Target, a lysozyme inhibitor LprI N-terminal domain-containing protein from Rhodobacterales: MAKLHHTLGTLCAALIWIAALSAPASGLPAAKRDLAYVFADCAGRMSAMMEFQWMFDGAASERTDVTITRFDVLIDATAGPEQTGRELLNWRIEAKMAQSRLLNLATFGQDERLRRQAARAAAQYVAHCEALLLG

Starting antibody Fv: VH: QVQLQQSGAELARPGASVKLSCKASGYTKRNYLTSWVKQRTGQGLEWIGENAPYRAYPYHNEKFRGKATLTADKSSSTAYVQLSSLTSEDSAVYFCARFDIQYGLNYWGQGTLVTVSA VL: DVLMTQTPLSLPVSLGDQASISCRSSQSLVSSNGDTNLEWYLQKPGQSPKLLIYKVSNRASGVPDRFSGSGSGTDFTLKISRVEAEDLGVYYCFQSSLAQLTFGGGTKLEIK

Co-folded model of the target and the binder:
């Protein structure tokens, strides 16, 4: 039972990843659920992380830059002709700005509870993006 | 402040190829695209295509598919356009421009003249 | 397959005049996120184009307030309230809301 639950959990996690990748596009058209949009979102959020880390931890920033490069490759591998460079850039920048807002609140916010909430949210997005690279 | 420096003028024969470069200096982030724009003498501007420093497969204007090949070298902050199978219709000034999603094509190179003559 | 039509092709003016340039798109330029990515550029003789207006009505950095942009959907206008000598050149509208990015044909602003 426990081993079966772990195996089913791994398979369910893979199926959940596929379904989650389809779902986060949140558009009715199938193109909005394309993996390229998911990877562009992650490239944006990790770009915010890299810039934040550069201010405080150069080594972490360099590791995050490698992670961004992996998402760049995945975007190139999955983007179709309907997904223009402008559209993918817009997705990436919106995600970067959203992550930057979380990181700024977590670091410079006036309210300790809000700082902790923002820090957890920022970490959750990073964890989701890193999980996509484990495959 | 970003500056775009383009390669020098090209004189080519019909059927040849030329490769033009556009080097960015100053602060550069991953969140831009490099666009290429053609202008024949006395004519208007034509968008050729664009790519990002991180993409292997750029997006082209369909009119230039097969004519123009866009590439980039992230390590040198340089974008390239290769024009193939040149004809007199390819004689023009070719501009590179940096697309910023907030501001559009807000930085332009000085242009490269390509002259195709028999 | 977006067609961008500018009128007039040539606009002769005297210094100090108001100038008005029209740009019309064959398709709506409102993107799915509600933005309208319509820009105006000025190209002076022998120079590269320079961004004047982005997103219909926002002046680029360093652009004087005598330049104003307006419009929506398919119809857009650039106005210059008092033309100065440095304003002479060719004006282009440009759309980046749709996949095949497109310049208008240009409008030459010149002295009578």
């Amino acid at each position: 039972m426990a081993k079966l639950h772990h195996t089913l959990g791994t398979l369910c996690a893979a199926l959940i990843w596929i379904a989650a990748l389809s779902a986060p596009a949140s558009g009715l058209p199938a193109a909005k659920r394309d993996l390229a949009y998911v990877f562009a979102d992650c490239a944006g959020r990790m770009s915010a992380m890299m810039e934040f880390q550069w201010m405080f931890d150069g080594a972490a920033s360099e590791r995050t830059d490698v992670t961004i490069t992996r998402f760049d490759v995945l975007i190139d591998a999955t983007a179709g002709p309907e997904q223009t460079g402008r559209e993918l850039l817009n997705w990436r920048i919106e995600a970067k700005m959203a992550q930057s807002r979380l990181l700024n609140l977590a670091t410079f916010g006036q309210d300790e509870r809000l700082r902790r909430q923002a820090a957890r949210a920022a970490a959750q997005y990073v964890a989701h993006c890193e999980a996509l690279l484990l495959g | 402040q970003v500056q775009l420096q383009q390669s020098g003028a090209e004189l080519a024969r019909p059927g040849a190829s030329v490769k033009l470069s556009c080097k960015a200096s100053g602060y550069t982030k991953r969140n831009y695209l490099t666009s290429w724009v053609k202008q024949r003498t006395g004519q208007g501007l034509e968008w050729i295509g664009e790519n990002a420093p991180y993409r292997a497969y750029p997006y082209h204007n369909e009119k230039f598919r097969g004519k123009a090949t866009l590439t980039a070298d992230k390590s040198s902050s340089t974008a390239y356009v290769q024009l193939s199978s040149l004809t007199s219709e390819d004689s023009a000034v070719y501009f590179c421009a940096r697309f910023d999603i907030q501001y559009g094509l807000n930085y332009w190179g000085q242009g490269t003249l390509v002259t195709v003559s028999a | 397959d977006v067609l961008m039509t500018q009128t007039p092709l040539s606009l002769p003016v005297s210094l100090g005049d108001q100038a008005s340039i029209s740009c019309r798109s064959s398709q709506s330029l409102v993107s799915s996120n509600g933005d309208t990515n319509l820009e105006w550029y000025l190209q002076k003789p022998g120079q590269s184009p320079k961004l004047l207006i982005y997103k219909v009505s926002n002046r680029a950095s360093g652009v004087p307030d005598r330049f104003s942009g307006s419009g929506s959907g398919t119809d857009f206008t650039l106005k210059i309230s008092r033309v100065e000598a440095e304003d002479l050149g060719v004006y282009y509208c440009f759309q980046s809301s749709l996949a095949q990015l497109t310049f208008g044909g240009g409008t030459k602003l010149e002295i009578k």

The site is mostly helical. It runs from Thr84 to Met97 and takes in neighbouring residues, including Ser47, Glu51, Asp65, Asp72 and Asp76. Antibody residues carry VH or VL and are numbered sequentially along each chain; all others belong to the target. Every structure and outcome here is computed, not measured.

## Candidate 1: CDR-H3 and CDR-L1

How does VH Ile101Gly + VL Asn37Phe compare with the start?

Prediction: It ranks far higher and becomes the working design. VH Ile101 lies against Leu89, Asn90 and Ile93, whereas glycine makes a backbone hydrogen bond to Asn90. VL Phe37 reaches Glu87 and Asn90, where asparagine has no lasting contact. The pose shifts, so removing bulk in one loop and adding it in another may let the antibody settle closer.

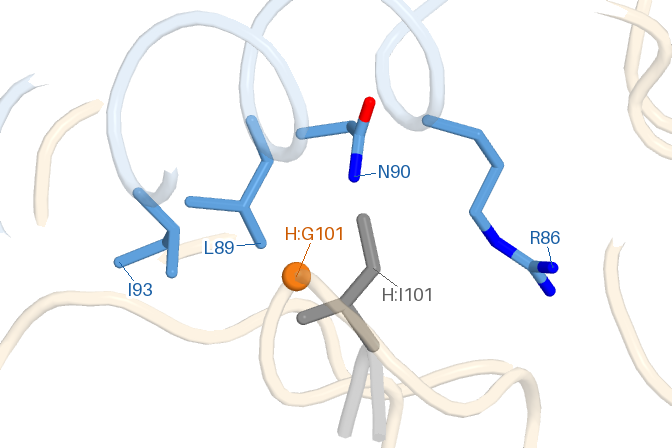
VH Ile101Gly beside Arg86, Leu89, Asn90 and Ile93, with the old side chain gray, the new orange and the target blue. Only one of the repeated predictions is pictured each time, with dashes for its possible hydrogen bonds; the text goes by what most predictions agree on, which may be fewer bonds.

## Candidate 2: CDR-L1 and CDR-L3

What follows from VL Phe37Leu + VL Ser96Met?

Prediction: It ranks far lower. The ring against Glu87 and Asn90 is removed, and methionine replaces a small residue touching Thr84 and Arg86. Crowding is possible, but no reliable pose emerges to show it.

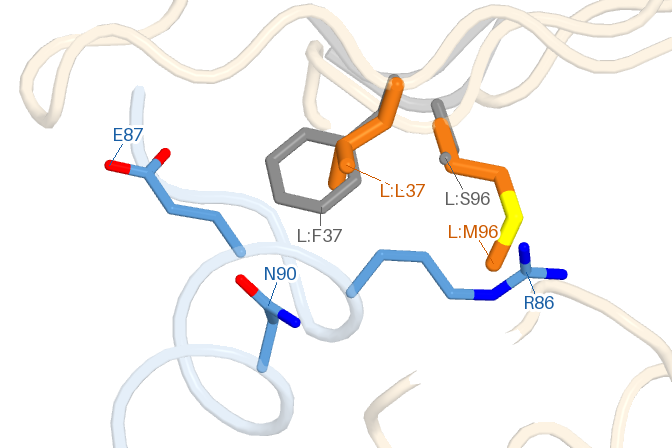
VL Ser96Met and VL Phe37Leu laid onto the earlier pose, near Arg86, Glu87 and Asn90.

## Candidate 3: Three loops

What about VH Asn31Asp + VH Tyr54Phe + VL Leu101Tyr?

Prediction: Binding is expected to improve, and this becomes the working design. VH Asp31 keeps asparagine's hydrogen bond to Ser47 and forms salt bridges with Arg92 and Lys96. VH Phe54 stays against Leu89 and Arg92 but leaves Asp72. VL Tyr101 adds hydrogen bonds to the backbone of Gly85 and Arg86, which leucine's side chain cannot make. The new polar contacts plausibly help, though no substitution is tested alone.

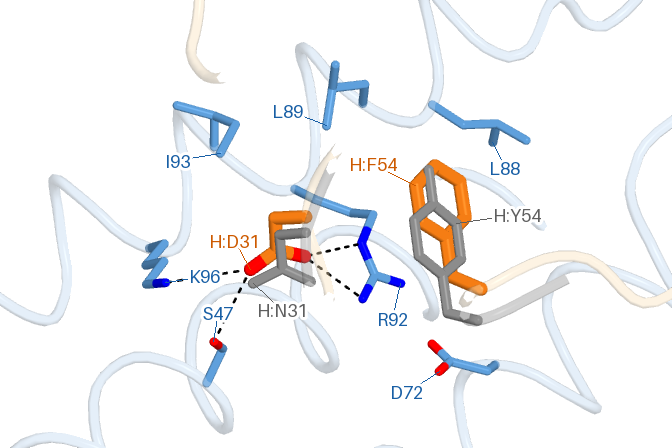
VH Asn31Asp and VH Tyr54Phe near Ser47, Asp72, Leu89, Arg92 and Lys96.

## Candidate 4: Two phenylalanines

How does VH Leu33Phe + VL Tyr101Phe fare?

Prediction: It underperforms badly in silico. VH Phe33 keeps Arg86 and Leu89 but loses Gly85. Without its hydroxyl, VL Phe101 gives up the bonds to the target backbone, and it also leaves Thr84. Either loss could matter.

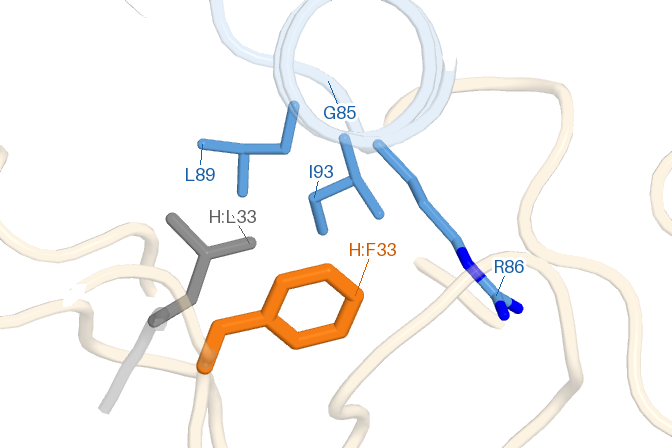
VH Leu33Phe near Gly85, Arg86 and Leu89.

## Candidate 5: Two aspartates

Where does VH Glu50Asp + VL Ser32Asp rank?

Prediction: Far lower. VH Asp50 gains a salt bridge with Arg86, which the glutamate only grazes. However, VL Asp32 loses serine's hydrogen bond to Glu87, probably because the two acids repel, and VH Gln102 lets go of Asn90 and Ile93.

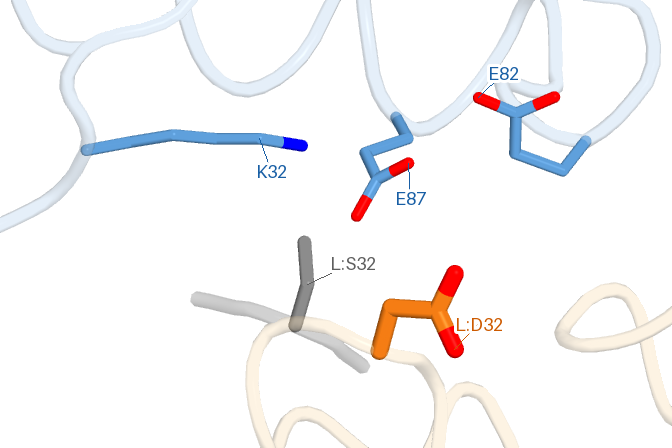
VL Ser32Asp near Lys32, Glu82 and Glu87.

## Candidate 6: Hydroxyls and an arginine

What does VH Phe54Tyr + VH Gly104Arg + VL Phe37Tyr do?

Prediction: Expected binding is sharply reduced. VH Tyr54 adds contact with Asp72, but VL Tyr37 loses Arg86. VH Arg104 finds no stable partner and introduces positive charge where glycine skims Arg86, which may be unfavorable.

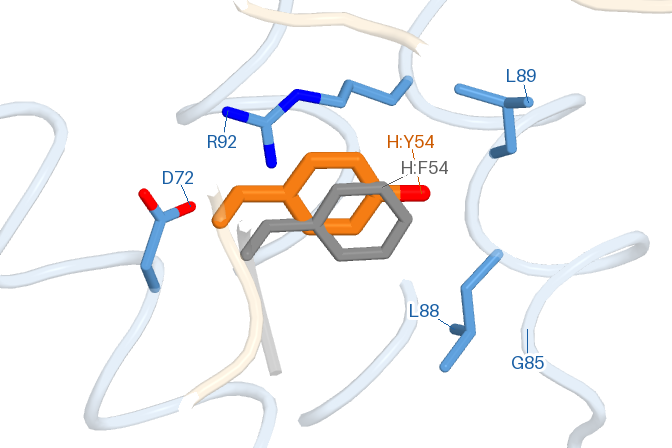
VH Phe54Tyr near Asp72, Leu89 and Arg92.

## Candidate 7: Two VL serines

How does VL Ser31Tyr + VL Ser96Ala perform?

Prediction: It ranks much lower. VL Tyr31 gains packing and hydrogen bonds at Thr84 and Glu87, where serine does little. VL Ala96 still touches Arg86 but loses the hydrogen bond, and VH Lys29 and VH Asp31 lose their bonds to Glu51 and Ser47. These losses apparently outweigh the gains.

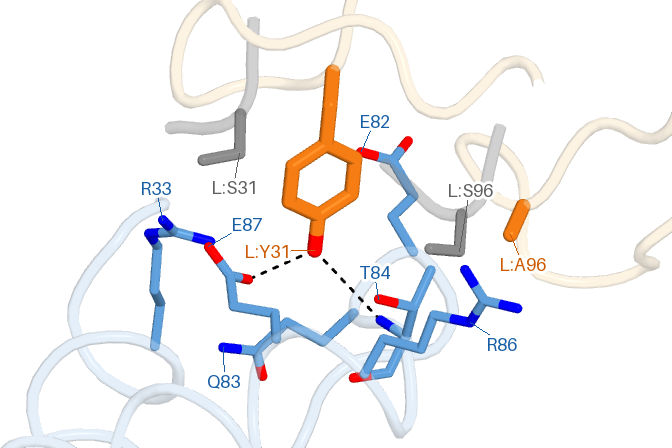
VL Ser31Tyr and VL Ser96Ala near Thr84, Arg86 and Glu87.

## Candidate 8: CDR-H1 and CDR-L1

What comes of VH Thr28Asn + VL Asn33Ser?

Prediction: It outperforms the working design in silico and replaces it. VL Ser33 hydrogen-bonds to Glu87 and rests against Trp91, both of which asparagine only brushes, so the shorter side chain may fit better. VH Asn28 makes faint contact with Glu51 and Lys96, where threonine has no persistent partner. Nearby, VH Lys29 loses both its Glu51 salt bridge and its unfavorable closeness to Lys96.

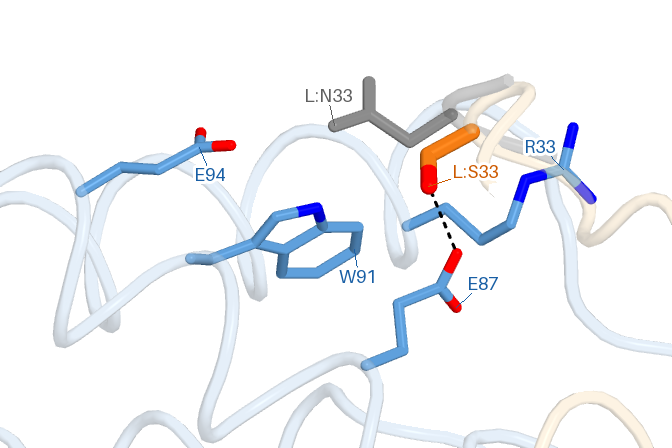
VL Asn33Ser near Glu87, Trp91 and Glu94.

## Candidate 9: CDR-H2

How does VH Phe54Leu + VH Arg55Asp compare?

Prediction: It is expected to be a much weaker binder. Neither new residue holds on to the target. The ring's contacts with Asp72, Leu89 and Arg92 vanish, as do arginine's Asp76 salt bridge and Leu88 packing. Reversing the charge beside Asp76 plausibly pushes the loop away.

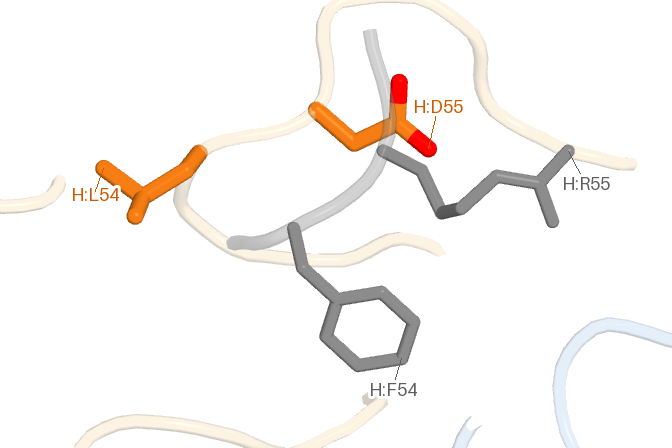
VH Phe54Leu and VH Arg55Asp, with the old binder laid onto the new pose and no target residue close enough to draw.

## Candidate 10: CDR-L2 and CDR-L3

What is the effect of VL Lys55Gln + VL Leu98Ser?

Prediction: Expected binding is essentially unchanged, and the working design stays. VL Gln55 loses lysine's hydrogen bond to Asn90, while VL 98 only skims Thr84 with either side chain. Both positions seem tolerant of these changes.

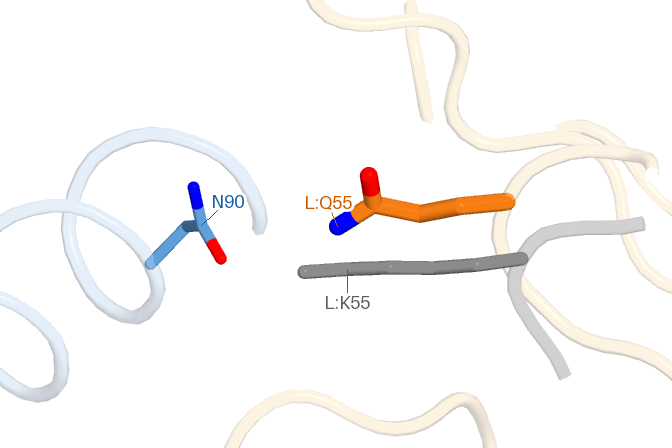
VL Lys55Gln beside Asn90.

## Candidate 11: CDR-H1 and CDR-H2

Where does VH Tyr27Met + VH Asn28Leu + VH Phe54Thr land?

Prediction: It ranks lower. The first two substitutions give up only faint contacts around Glu51 and Lys96. VH Thr54 keeps Asp72 but loses Leu89 and Arg92, suggesting that it is too short to replace a ring.

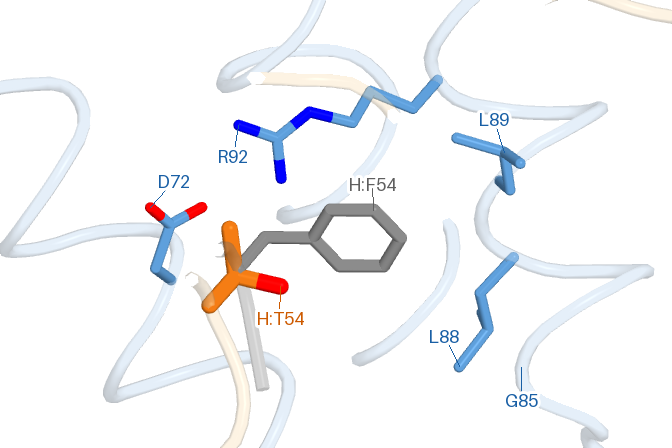
VH Phe54Thr near Asp72, Leu89 and Arg92.

## Candidate 12: Two hydrophobic positions

How does VH Leu33Met + VL Phe37Leu do?

Prediction: It underperforms in silico. VH Met33 loses Arg86, while VL Leu37 keeps only Arg86, leaving Glu87 and Asn90. Both remain hydrophobic, so shape probably matters here.

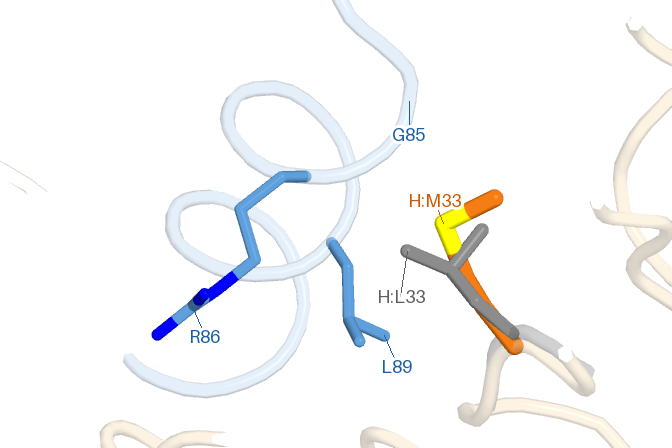
VH Leu33Met near Gly85, Arg86 and Leu89.

## Candidate 13: CDR-H2 and CDR-H3

What happens with VH Phe54Tyr + VH Ala56Ile + VH Gln102Leu?

Prediction: Computed binding is reduced. VH Tyr54 keeps the same partners, and VH Ile56 adds packing against Asp76. VH Leu102 touches more of the helix and gains a backbone bond to Arg86, but loses glutamine's hydrogen bond to Asn90. Covering Asp76 and Glu94 with nonpolar groups may be costly, though the contacts give no clear explanation.

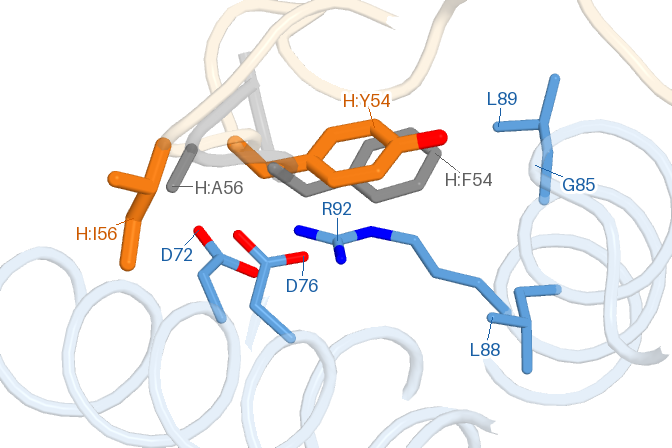
VH Phe54Tyr and VH Ala56Ile near Asp72, Asp76, Leu89 and Arg92.

## Candidate 14: Polar side chains

How does VH Leu33Thr + VL Ser33Lys + VL Phe37Glu rank?

Prediction: It falls far below the working design. VL Glu37 trades ring packing for an Arg86 salt bridge and an Asn90 hydrogen bond. VH Thr33 loses Arg86 and Leu89, and VL Lys33 leaves Glu87 and Trp91 to bond with the target's Tyr37. The new bonds seemingly cannot replace the lost fit.

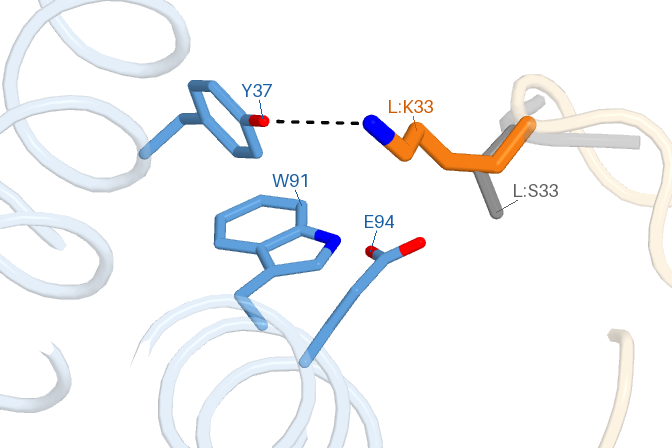
VL Ser33Lys near the target's Tyr37, Trp91 and Glu94, with the old binder laid onto the new pose.

## Candidate 15: CDR-H1 and CDR-L3

What does VH Asp31Ser + VL Ser96Arg give?

Prediction: A much weaker binder is expected. Serine lacks the charge that pairs with Arg92 and Lys96, and VL Arg96 puts a large cation where serine bonds to Arg86. Both could hurt, but the pose is too uncertain to tell.

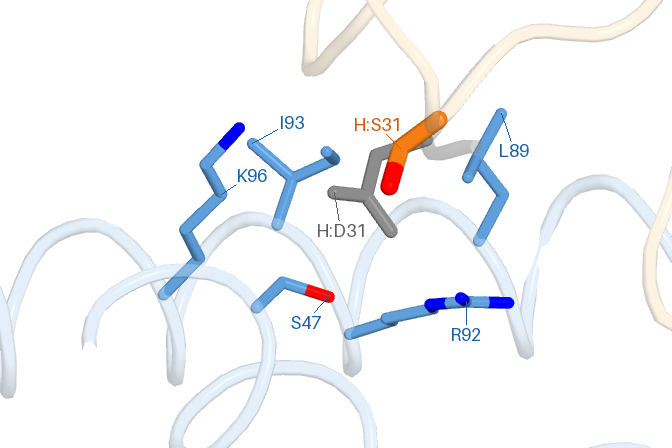
VH Asp31Ser near Ser47, Arg92 and Lys96.

## What the target wants

Candidate 8, which carries the substitutions of candidates 1 and 3, is the best overall and ranks far above the start: VH: QVQLQQSGAELARPGASVKLSCKASGYNKRDYLTSWVKQRTGQGLEWIGENAPFRAYPYHNEKFRGKATLTADKSSSTAYVQLSSLTSEDSAVYFCARFDGQYGLNYWGQGTLVTVSA VL: DVLMTQTPLSLPVSLGDQASISCRSSQSLVSSSGDTFLEWYLQKPGQSPKLLIYKVSNRASGVPDRFSGSGSGTDFTLKISRVEAEDLGVYYCFQSSLAQYTFGGGTKLEIK

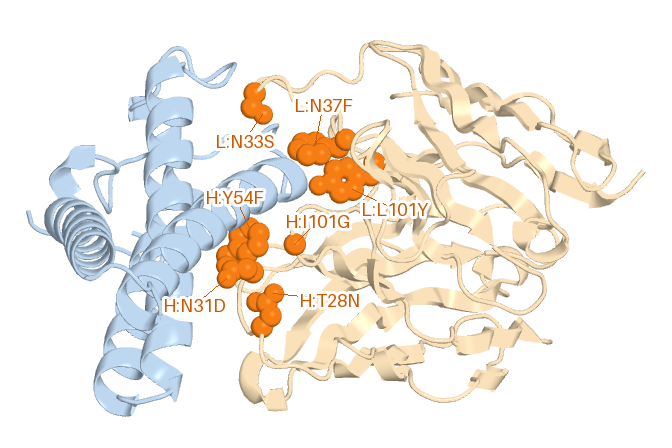
The final complex, with the target pale blue, the binder pale orange and side chains that differ from the start as orange spheres.

Substitutions always come in groups here, so individual preferences are inferences. The predictions favor matched charges: VH Arg30 with Asp65 and Asp72, VH Arg55 with Asp76, VH Asp31 with Arg92 and Lys96, and VL Glu39 with Arg86.

Along the central helix, they favor leucine at VH 33, phenylalanine at VH 54 and VL 37, and glycine at VH 101. Hydrogen bonds complete the fit, from small serines at VL 32 and 33 to Glu87, VL Ser96 to Arg86, VL Tyr101 to the Arg86 backbone, and VH Gln102 to Asn90.

The predictions argue against acids facing Asp76 or Glu87, bulky or positive additions beside Arg86, and removing either phenylalanine ring. A new salt bridge or extra packing is not enough to raise predicted binding when established contacts are lost.